# Computational notebook: a minibinder against a BclA C-terminal domain-containing protein

The target is a BclA C-terminal domain-containing protein from Chryseobacterium; the chain used may be one domain of it. The binder is a 65-residue minibinder.

Target sequence: MRIREINSNVGIGGIDRNVVADANGVLKTIDFNAYGLFHARLAGDQVFSSPGNIMTLLFNSPLSTSPYYSYNTSTGTLTFNQAGNYLVTLQAGFANMAAAGTQLTLGVRPVPDASYLARGTHYAAVAPASATIGELMSYTTLIIVPASGYQVRFTTTSSGTFTVLATESGGTGSGNVTNVTIQKI

Starting binder sequence: GNYAGLSPEERERAEREELKESIRKQIAELTAKLKRMLEEGEPDMDNVDNTIDLIDQLTQVLKQL

This is the structural model for those sequences.
Amino acid sequence: MRIREINSNVGIGGIDRNVVADANGVLKTIDFNAYGLFHARLAGDQVFSSPGNIMTLLFNSPLSTSPYYSYNTSTGTLTFNQAGNYLVTLQAGFANMAAAGTQLTLGVRPVPDASYLARGTHYAAVAPASATIGELMSYTTLIIVPASGYQVRFTTTSSGTFTVLATESGGTGSGNVTNVTIQKI
Amino acid sequence: GNYAGLSPEERERAEREELKESIRKQIAELTAKLKRMLEEGEPDMDNVDNTIDLIDQLTQVLKQL
Repeated sequence: MRIREINSNVGIGGIDRNVVADANGVLKTIDFNAYGLFHARLAGDQVFSSPGNIMTLLFNSPLSTSPYYSYNTSTGTLTFNQAGNYLVTLQAGFANMAAAGTQLTLGVRPVPDASYLARGTHYAAVAPASATIGELMSYTTLIIVPASGYQVRFTTTSSGTFTVLATESGGTGSGNVTNVTIQKI
Repeated sequence: GNYAGLSPEERERAEREELKESIRKQIAELTAKLKRMLEEGEPDMDNVDNTIDLIDQLTQVLKQL
């Protein structure tokens, strides 16, 4: 099939829909927009007081709307509603760090729990004493989701103690510091 | 008199020793915690494995300092 005048009828992003074909060549529309986007902010400060434990980060309901994700704010469980490749960025601010030389880890773990899908570690040579501005860590990884219904949680662990800040505060104001962003590729 | 007369090299050496001591203390605390977890009737094996990993990683950092 040839679609006439396609070069003459350029769509408008965010308004018009993408036209795609399934494996049988049936033409369909799909909403192109932020539907592949998940973005959520840490629900509140989380005190990490048990070095060696793995702590689940608990986010608020996402600021984005997408059919690809379901999030349980009580358990911190993200369900992927479609198989595929997802780019995940975790950002966290670590305040009230008790010790220098602390190993800070951000990770993505499956639910039910098993080995990390991905994790990153930062060694903080200096322990900032501030309660309102922390050591910043950002970690980006690819997550390959094998099937609809696959579940993960976002975690931190450490050799020391700290507070994961939801909000960073300074002389110029306050803003979210700890969040997760996911984009389906 | 100025008591803060350490050379840059002397200051770096002192800071390194403070970092080593902090790491040793963290290893000791994690080791004590690991022993307590293993004495539990049903220890959380994810936390056990993670604690071992943290000890191993800090030990490697300490060797490089």

These structures and binding calls are all computed, and nothing here has been measured. Whether any of the designs binds in reality is unknown.

## The site

The binder lays two helices across strands and loops of the target. The loop from Ser50 to Ile54 lies at one part of the site, and Ala99 and Ala100 form another loop edge. Between and around them are strand residues, including Gly101, Gln103, Arg109, Arg119, Thr121, Tyr123, Arg153, Thr157 and Ser158. The surface is mixed: exposed backbone, small polar side chains, a few arginines and an aromatic ring.

In the starting model, binder helix 1 places Leu19 against target Ala100, Leu30 against Pro51 and Ser159, and Lys33 at the Ser50 to Asn53 loop. Its Ser22 and Gln26 side chains hydrogen-bond to the backbone of Ala100. On binder helix 2, Asn47, Asn50 and Thr51 address the Gly52 to Ile54 stretch, Asp46 and Asp53 form salt bridges with Arg109 and Arg119, and Leu54, Gln57, Leu58 and Val61 cover Gln103, Ser158, Ser159 and Tyr123.

Each trial applies its mutations to the reference, meaning the best design so far. The starting binder is the first reference.

## Trial 1: Val61 to Ala

The mutation is Val61 to Ala, on helix 2. The binder bearing it is predicted to stick to the target about as well as the reference, which stays unchanged.

Val61 rests against target Tyr123. Ala61 is smaller and hardly reaches that ring. The loss costs little in the prediction, which suggests that the valine's nonpolar contact contributes little here.

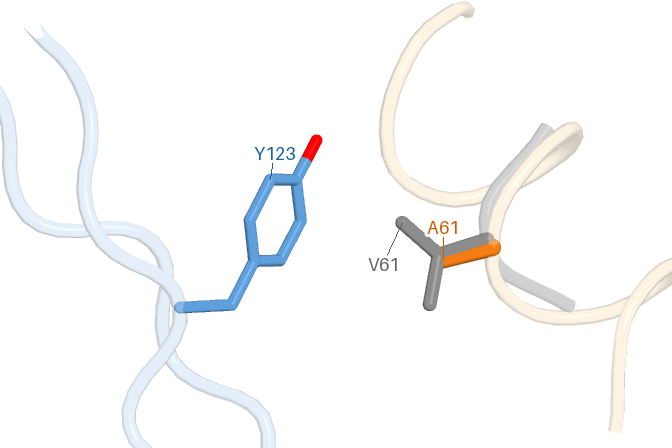
Close-up of Val61 to Ala, with the old side chain in gray, the new one in orange and target residue Tyr123 in blue. Only one of the repeated predictions is pictured each time, with dashes for its possible hydrogen bonds; some don't hold up in repeat predictions, and the text doesn't count them.

## Trial 2: Asn50 to Ser and Gln57 to Met

Two helix 2 mutations are made together: Asn50 to Ser and Gln57 to Met. Given the pair, the model would expect binding that is improved, and both are carried into the new reference.

Asn50 hydrogen-bonds through its side chain to the backbone of target Gly52 and to Thr157, and touches Ile54 and Thr157. Ser50 keeps both hydrogen bonds and the Ile54 contact with a smaller side chain. Gln57 lies on target Gln103; Met57 covers Gln103 and also Thr121. Elsewhere, binder Ile23 now meets Gly101 and Asp46 packs against Arg109, while Thr51 loses its hydrogen bond to the Gly52 backbone. The wider nonpolar contact of Met57 may help, but the trial cannot divide the credit.

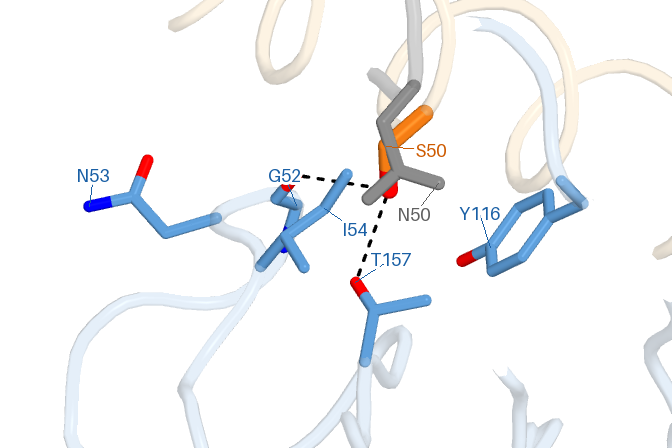
Close-up of Asn50 to Ser, with target residues Gly52, Asn53, Ile54, Tyr116 and Thr157.

## Trial 3: Ser22 to Glu and Leu30 to Thr

It is through Ser22 to Glu and Leu30 to Thr, both on helix 1, that the binder is modified, and its predicted affinity for the target falls far below the reference. Neither mutation is kept.

In the reference, Ser22 hydrogen-bonds to the backbone of target Ala100, and Leu30 packs against Pro51 and Ser159. The variant gives no placement reliable enough to read new contacts from. One plausible factor is that Thr30 is smaller and more polar than leucine, so it offers less nonpolar surface to Pro51. The share owed to Glu22 is unresolved.

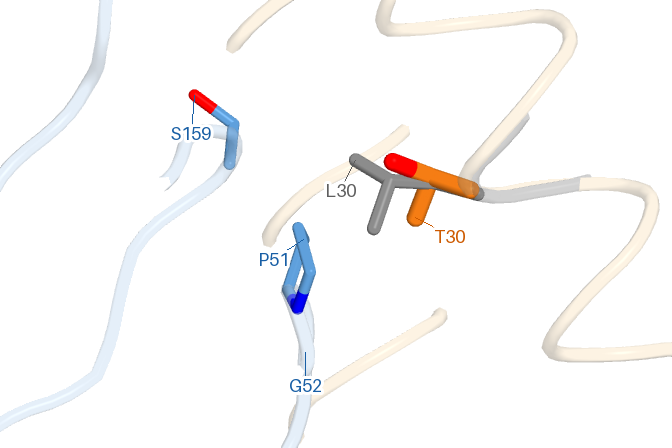
Close-up of Leu30 to Thr, the variant laid onto the earlier design's pose, with target residues Pro51, Gly52 and Ser159.

## Trial 4: Gln26 to Lys and Ser50 to Asn

This trial pairs Gln26 to Lys on helix 1 with Ser50 to Asn on helix 2. Bottom line on the pair: much poorer predicted binding, and the reference stands.

Gln26 is a busy residue. Its side chain hydrogen-bonds to the backbone of target Ala100 and Gly101 and to Ser159, which it also packs against. Ser50 bonds to the Gly52 backbone and to Thr157, and touches Ile54. No trustworthy interface emerges for the variant. Lysine puts a positive charge where a neutral side chain made those contacts, which may be part of the trouble, though Asn50 changes at the same time.

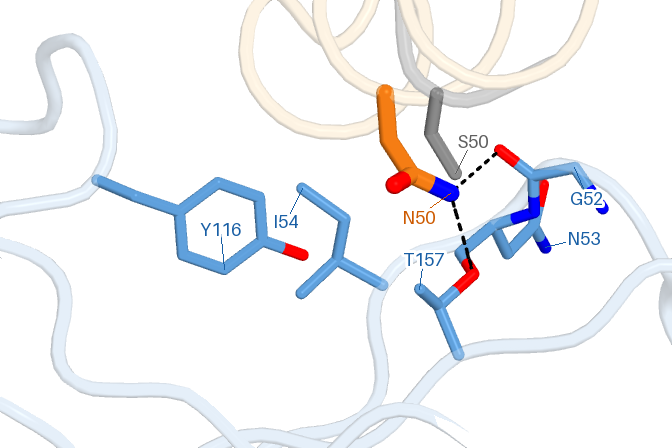
Close-up of Ser50 to Asn, with target residues Gly52, Asn53, Ile54, Tyr116 and Thr157.

## Trial 5: Leu30 to Met and Ser50 to Ala

The mutations are Leu30 to Met on helix 1 and Ser50 to Ala on helix 2. For this pair, predicted binding to the target is far lower, and the reference is retained.

Leu30 covers target Pro51 and Ser159, while Ser50 supplies hydrogen bonds to the Gly52 backbone and Thr157. The model cannot settle the variant's position on the target. Alanine has no hydroxyl, so those two bonds cannot be made by its side chain; that is a likely contributor. Methionine is still nonpolar, and its separate effect is unknown.

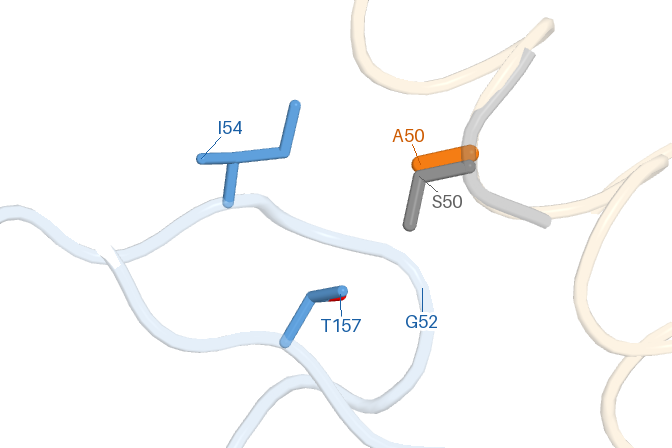
Close-up of Ser50 to Ala, with target residues Gly52, Ile54 and Thr157.

## Trial 6: Gln26 to Glu and Leu54 to Ile

Grafting Gln26 to Glu and Leu54 to Ile onto the reference greatly loosens its predicted grip on the target. Both are dropped.

Gln26 holds the backbone of target Ala100 and Gly101 as well as Ser159, and Leu54 on helix 2 lies against Ser158 and Ser159. The variant's own contacts cannot be read with confidence. Glutamate is close to glutamine in size but carries a negative charge, so charge may be what the Gln26 site tolerates poorly. Isoleucine remains nonpolar, and the trial does not show whether its different shape matters.

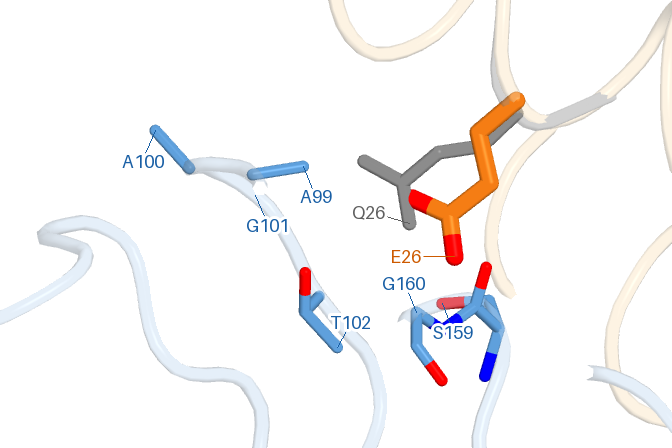
Close-up of Gln26 to Glu, the variant laid onto the earlier design's pose, with target residues Ala99, Ala100, Gly101, Thr102, Ser159 and Gly160.

## Trial 7: Ile23 to Leu and Asn47 to Thr

Here helix 1 takes Ile23 to Leu and helix 2 takes Asn47 to Thr. The binder bearing both is predicted to stick to the target far worse than the reference, which is kept.

Ile23 touches target Gly101. Asn47 does more: it packs on and hydrogen-bonds to Asn53, and its side chain also bonds to the backbone of Ile54. The computed complex is too uncertain to show what replaces these contacts. Threonine is shorter and lacks the amide of asparagine, so it may not serve both loop residues. Leucine's part cannot be separated out.

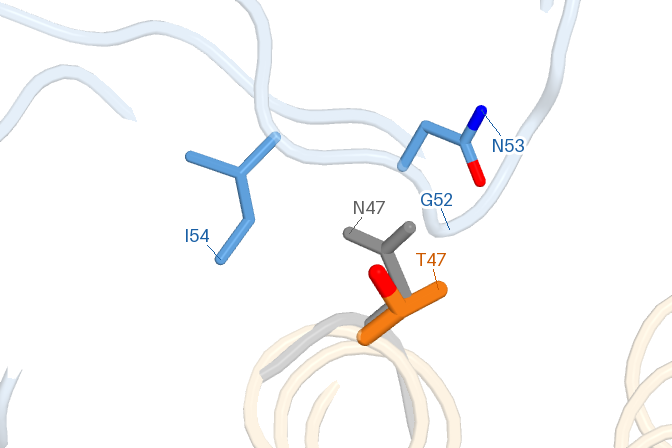
Close-up of Asn47 to Thr, with target residues Gly52, Asn53 and Ile54.

## Trial 8: Lys33 to Trp and Asn47 to Val

The two mutations are Lys33 to Trp on helix 1 and Asn47 to Val on helix 2. Given them, the model would expect binding that is severely diminished, and the reference does not move.

Both old residues work on the same target loop. Lys33 hydrogen-bonds to the Pro51 backbone and to Asn53 and packs on Pro51; Asn47 bonds to Asn53 and to the Ile54 backbone. No dependable pose is available for the variant. Valine cannot hydrogen-bond through its side chain, which probably hurts at this polar loop, but the large tryptophan may be equally at fault.

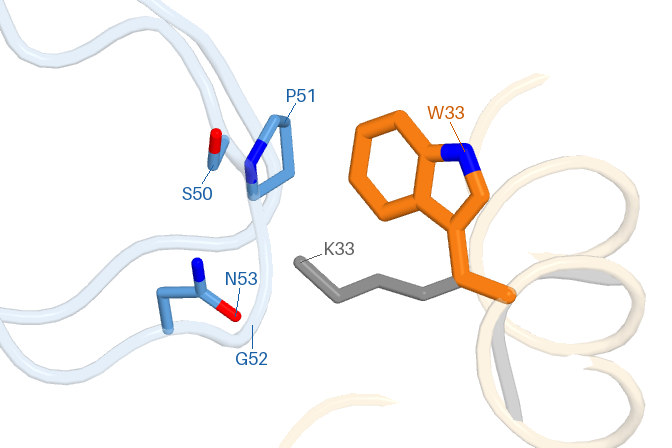
Close-up of Lys33 to Trp, the variant laid onto the earlier design's pose, with target residues Ser50, Pro51, Gly52 and Asn53.

## Trial 9: Leu19 to Gln and Asp46 to Gln

It is through Leu19 to Gln on helix 1 and Asp46 to Gln on helix 2 that the binder is modified, and its predicted affinity for the target rises by a large margin. Both mutations enter the new reference.

Leu19 packs on target Ala100; Gln19 instead hydrogen-bonds to Tyr123 and packs on Ala125. Asp46 has a salt bridge with Arg109 but also sits near Asp113, another negative charge. Gln46 gives up the salt bridge, touches Ile54 and hydrogen-bonds to Arg153. Leu54 gains contact with Gln103, while Ile23 loses Gly101 and Gln26 loses its bond to the Ala100 backbone. Relief from the Asp113 repulsion may contribute, though the two mutations are not tested apart.

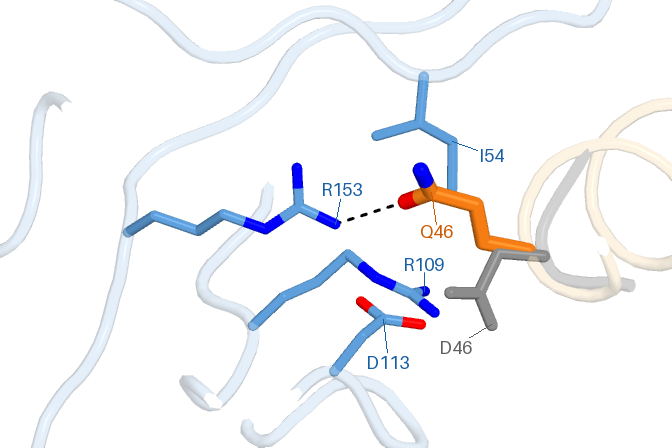
Close-up of Asp46 to Gln, with target residues Ile54, Arg109, Asp113 and Arg153.

## Trial 10: Thr51 to Val

The single mutation is Thr51 to Val, on helix 2. Bottom line: predicted binding is about the same, so the reference keeps Thr51.

In this reference Thr51 makes only marginal contact with target Gly52, and Val51 packs against it a little more fully. The two side chains are similar in size, which may be why the exchange matters so little.

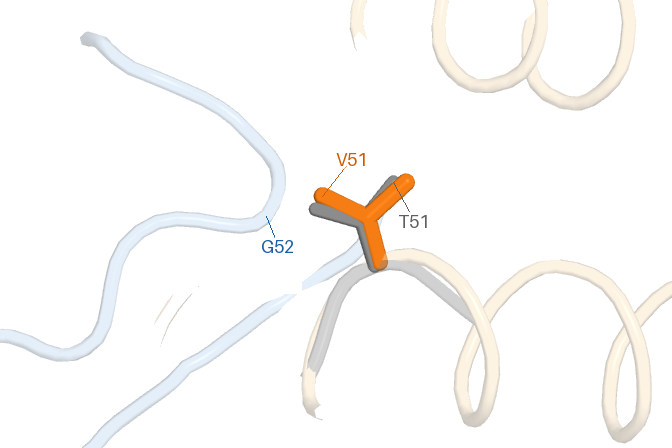
Close-up of Thr51 to Val, with target residue Gly52.

## Trial 11: Ser50 to Asn and Met57 to Gln

Both mutations, Ser50 to Asn and Met57 to Gln, restore starting residues on helix 2. For this pair, predicted binding to the target is lower, and Ser50 and Met57 stay in the reference.

Asn50 retains the hydrogen bonds to the Gly52 backbone and Thr157 and adds packing on Thr157. Gln57 keeps target Gln103 but loses Thr121. Gln26 and Lys33 even gain hydrogen bonds to the backbone of Ala100 and Ser50. The contact gains therefore do not explain the drop; the lost nonpolar reach of Met57 is one possible reason. The result agrees with Trial 2, again without separating the two positions.

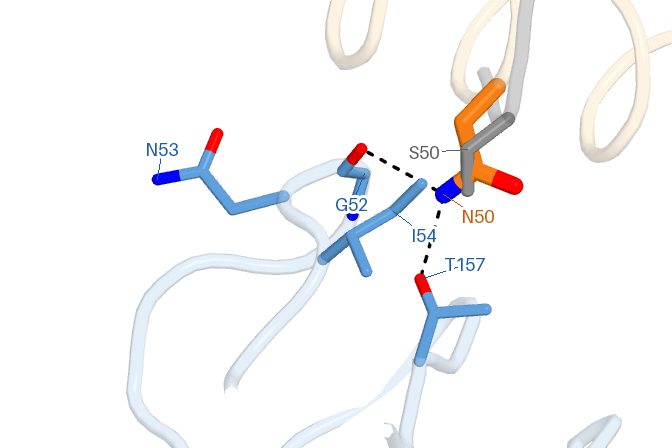
Close-up of Ser50 to Asn, with target residues Gly52, Asn53, Ile54 and Thr157.

## Trial 12: Ser50 to Pro and Leu54 to Lys

Grafting Ser50 to Pro and Leu54 to Lys onto the reference, both on helix 2, is predicted to loosen its grip on the target drastically. Neither is adopted.

Ser50 bonds to the Gly52 backbone and Thr157, and Leu54 now packs on target Gln103, Ser158 and Ser159. The variant cannot be placed with any assurance. A mismatch in polarity may explain much of this: proline has no polar side-chain group to replace the hydroxyl, and lysine brings a charge to a spot held by nonpolar leucine.

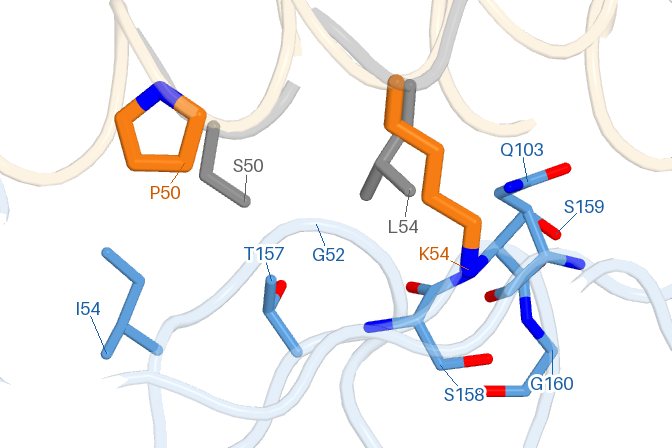
Close-up of Leu54 to Lys and Ser50 to Pro, the variant laid onto the earlier design's pose, with target residues Gly52, Ile54, Gln103, Thr157, Ser158, Ser159 and Gly160.

## Trial 13: Asn47 to Val and Asp53 to Glu

On helix 2, Asn47 becomes Val and Asp53 becomes Glu. The binder bearing this pair is predicted to stick to the target far worse than the reference, and both changes are discarded.

This time the new contacts are legible. Val47 only grazes target Gly52 and Asn53, and the hydrogen bonds to Asn53 and the Ile54 backbone are gone. Glu53 preserves the salt bridge with Arg119. Gln26 regains the Ala100 backbone, but Gln19 loses Ala125. The nonpolar valine is the likelier culprit, although the longer Glu53 is not cleared.

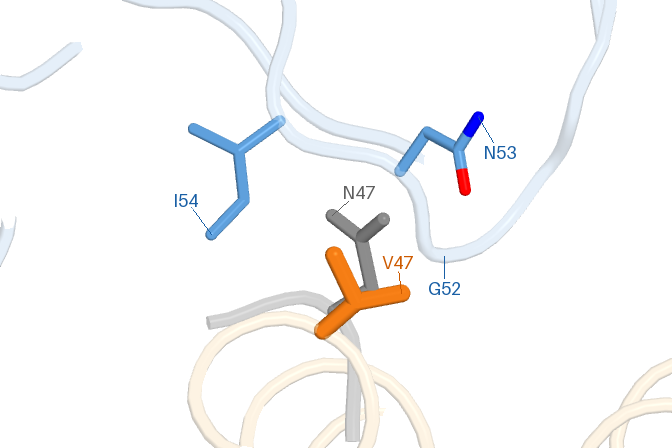
Close-up of Asn47 to Val, with target residues Gly52, Asn53 and Ile54.

## Trial 14: Val61 to Asn

The mutation is Val61 to Asn, alone, on helix 2. Given it, the model would expect binding that is improved, and Asn61 joins the reference.

Val61 only packs on target Tyr123. Asn61 keeps that contact and adds a hydrogen bond to Gln103. Gln26 recovers its bond to the Ala100 backbone, Lys33 packs on Pro51, and Thr51 bonds to the Gly52 backbone. A polar side chain seems to suit the space beside Gln103 better than a purely nonpolar one.

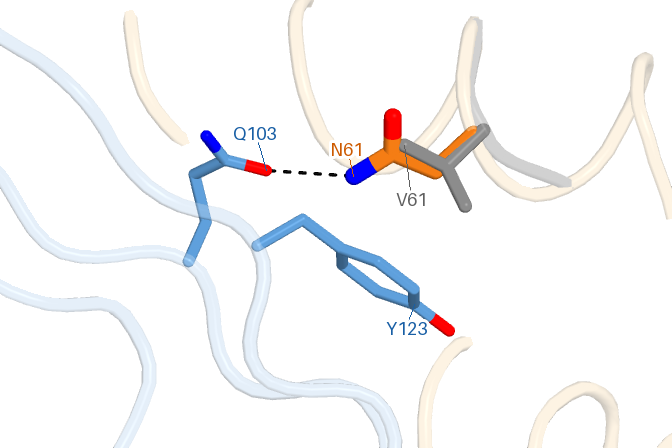
Close-up of Val61 to Asn, with target residues Gln103 and Tyr123.

## Trial 15: Gln26 to Ala and Asn61 to Ile

It is through Gln26 to Ala on helix 1 and Asn61 to Ile on helix 2 that the binder is modified, and its predicted affinity for the target falls steeply. The reference keeps both original residues.

Gln26 bonds to the backbone of target Ala100 and Gly101 and to Ser159; Asn61 bonds to Gln103 and packs on Tyr123. The model offers no firm view of the altered interface. Neither alanine nor isoleucine can hydrogen-bond through its side chain, so lost polar contacts are a reasonable explanation for the pair.

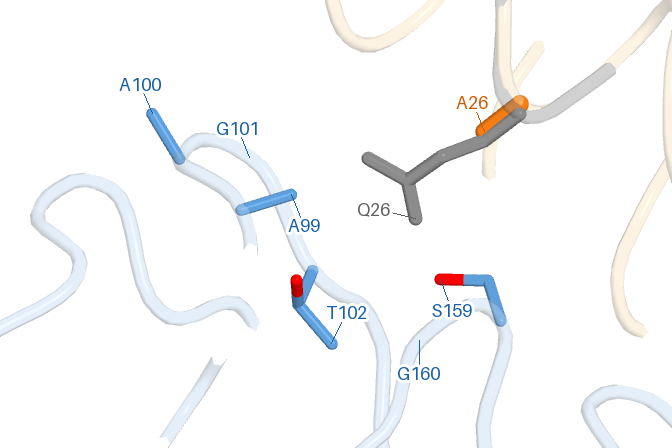
Close-up of Gln26 to Ala, the variant laid onto the earlier design's pose, with target residues Ala99, Ala100, Gly101, Thr102, Ser159 and Gly160.

## Trial 16: Asn47 to Phe and Asp53 to Ala

The helix 2 mutations are Asn47 to Phe and Asp53 to Ala. Bottom line on the pair: far poorer predicted binding, with the reference unchanged.

Asn47 holds target Asn53 and the Ile54 backbone, while Asp53 forms the salt bridge with Arg119. The variant's pose is too doubtful to interpret. Phenylalanine cannot supply the hydrogen bonds and alanine cannot supply the charge, so the loss of polar partners probably matters, in unknown proportions.

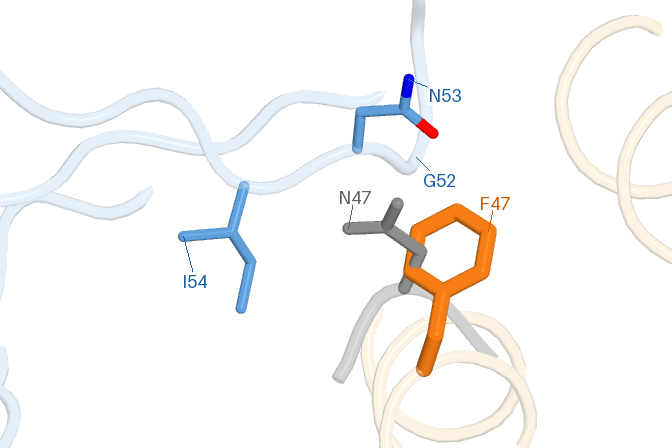
Close-up of Asn47 to Phe, the variant laid onto the earlier design's pose, with target residues Gly52, Asn53 and Ile54.

## Trial 17: Ile23 to Thr and Met57 to Phe

Helix 1 takes Ile23 to Thr and helix 2 takes Met57 to Phe. For this pair, predicted binding to the target is lower, and neither mutation is carried forward.

Ile23 packs on target Gly101 and Tyr123. Thr23 exchanges that packing for hydrogen bonds to the Gly101 backbone and Tyr123. Phe57 keeps Gln103 and Thr121 and adds Arg119. Gln26 gains Thr102 and Leu58 gains Tyr123, but Lys33 loses Pro51 and Leu54 loses Ser159. With contacts both won and lost, the listing does not account for the decline.

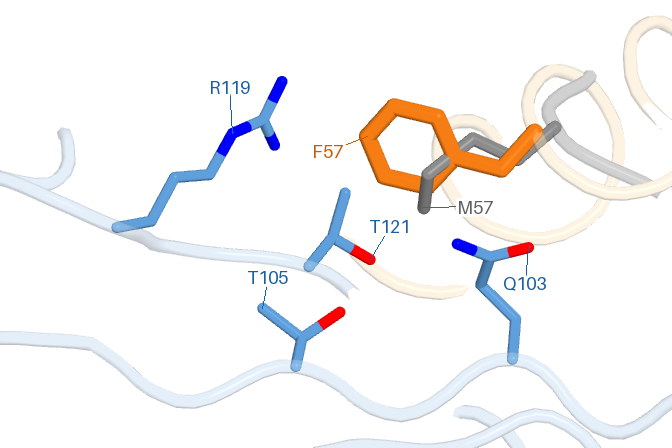
Close-up of Met57 to Phe, with target residues Gln103, Thr105, Arg119 and Thr121.

## The best design

The overall best is the reference set in Trial 14. It differs from the starting binder by Leu19 to Gln, Asp46 to Gln, Asn50 to Ser, Gln57 to Met and Val61 to Asn, and its predicted binding is far better than the start's.

Final binder sequence: GNYAGLSPEERERAEREEQKESIRKQIAELTAKLKRMLEEGEPDMQNVDSTIDLIDMLTQNLKQL

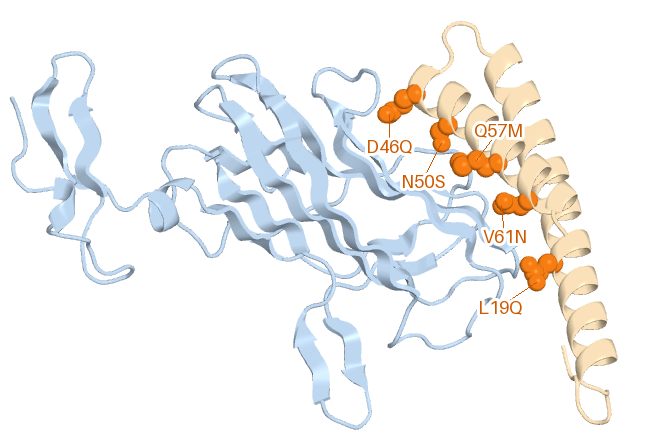
The whole final complex, with the target in pale blue, the binder in pale orange and the side chains that differ from the start as orange spheres.

## What this target wants from a binder

The predictions favor polar side chains that meet exposed backbone and small polar residues, supported by a few nonpolar contacts. On helix 1, Gln26 appears central: lysine, glutamate and alanine all accompany large losses, so a neutral amide looks best, though each was tested with a partner. On helix 2, Asn47 shows the same pattern at the Asn53 and Ile54 loop, where threonine, valine and phenylalanine all fare badly in pairs.

At position 50 the predictions favor serine, small and able to hydrogen-bond; asparagine, alanine and proline all appear in weaker pairs. Position 61 gives the clearest lesson, because asparagine improves on valine by itself, while alanine merely equals valine. Position 51 accepts threonine or valine.

Nonpolar side chains still have a place. Leu30 and Leu54 are best left alone on present evidence, and methionine at 57 looks preferable to glutamine or phenylalanine, all with the caution due to paired mutations. Asp53 suits Arg119, but keeping that salt bridge does not rescue a design that also loses Asn47. Near Asp113, the neutral Gln46 arrives with Gln19 in a much better design, so avoiding a negative charge there is sensible but unproven as the cause.

What to avoid, then, is placing charge at Gln26, nonpolar side chains at Asn47, or anything without a hydroxyl at Ser50.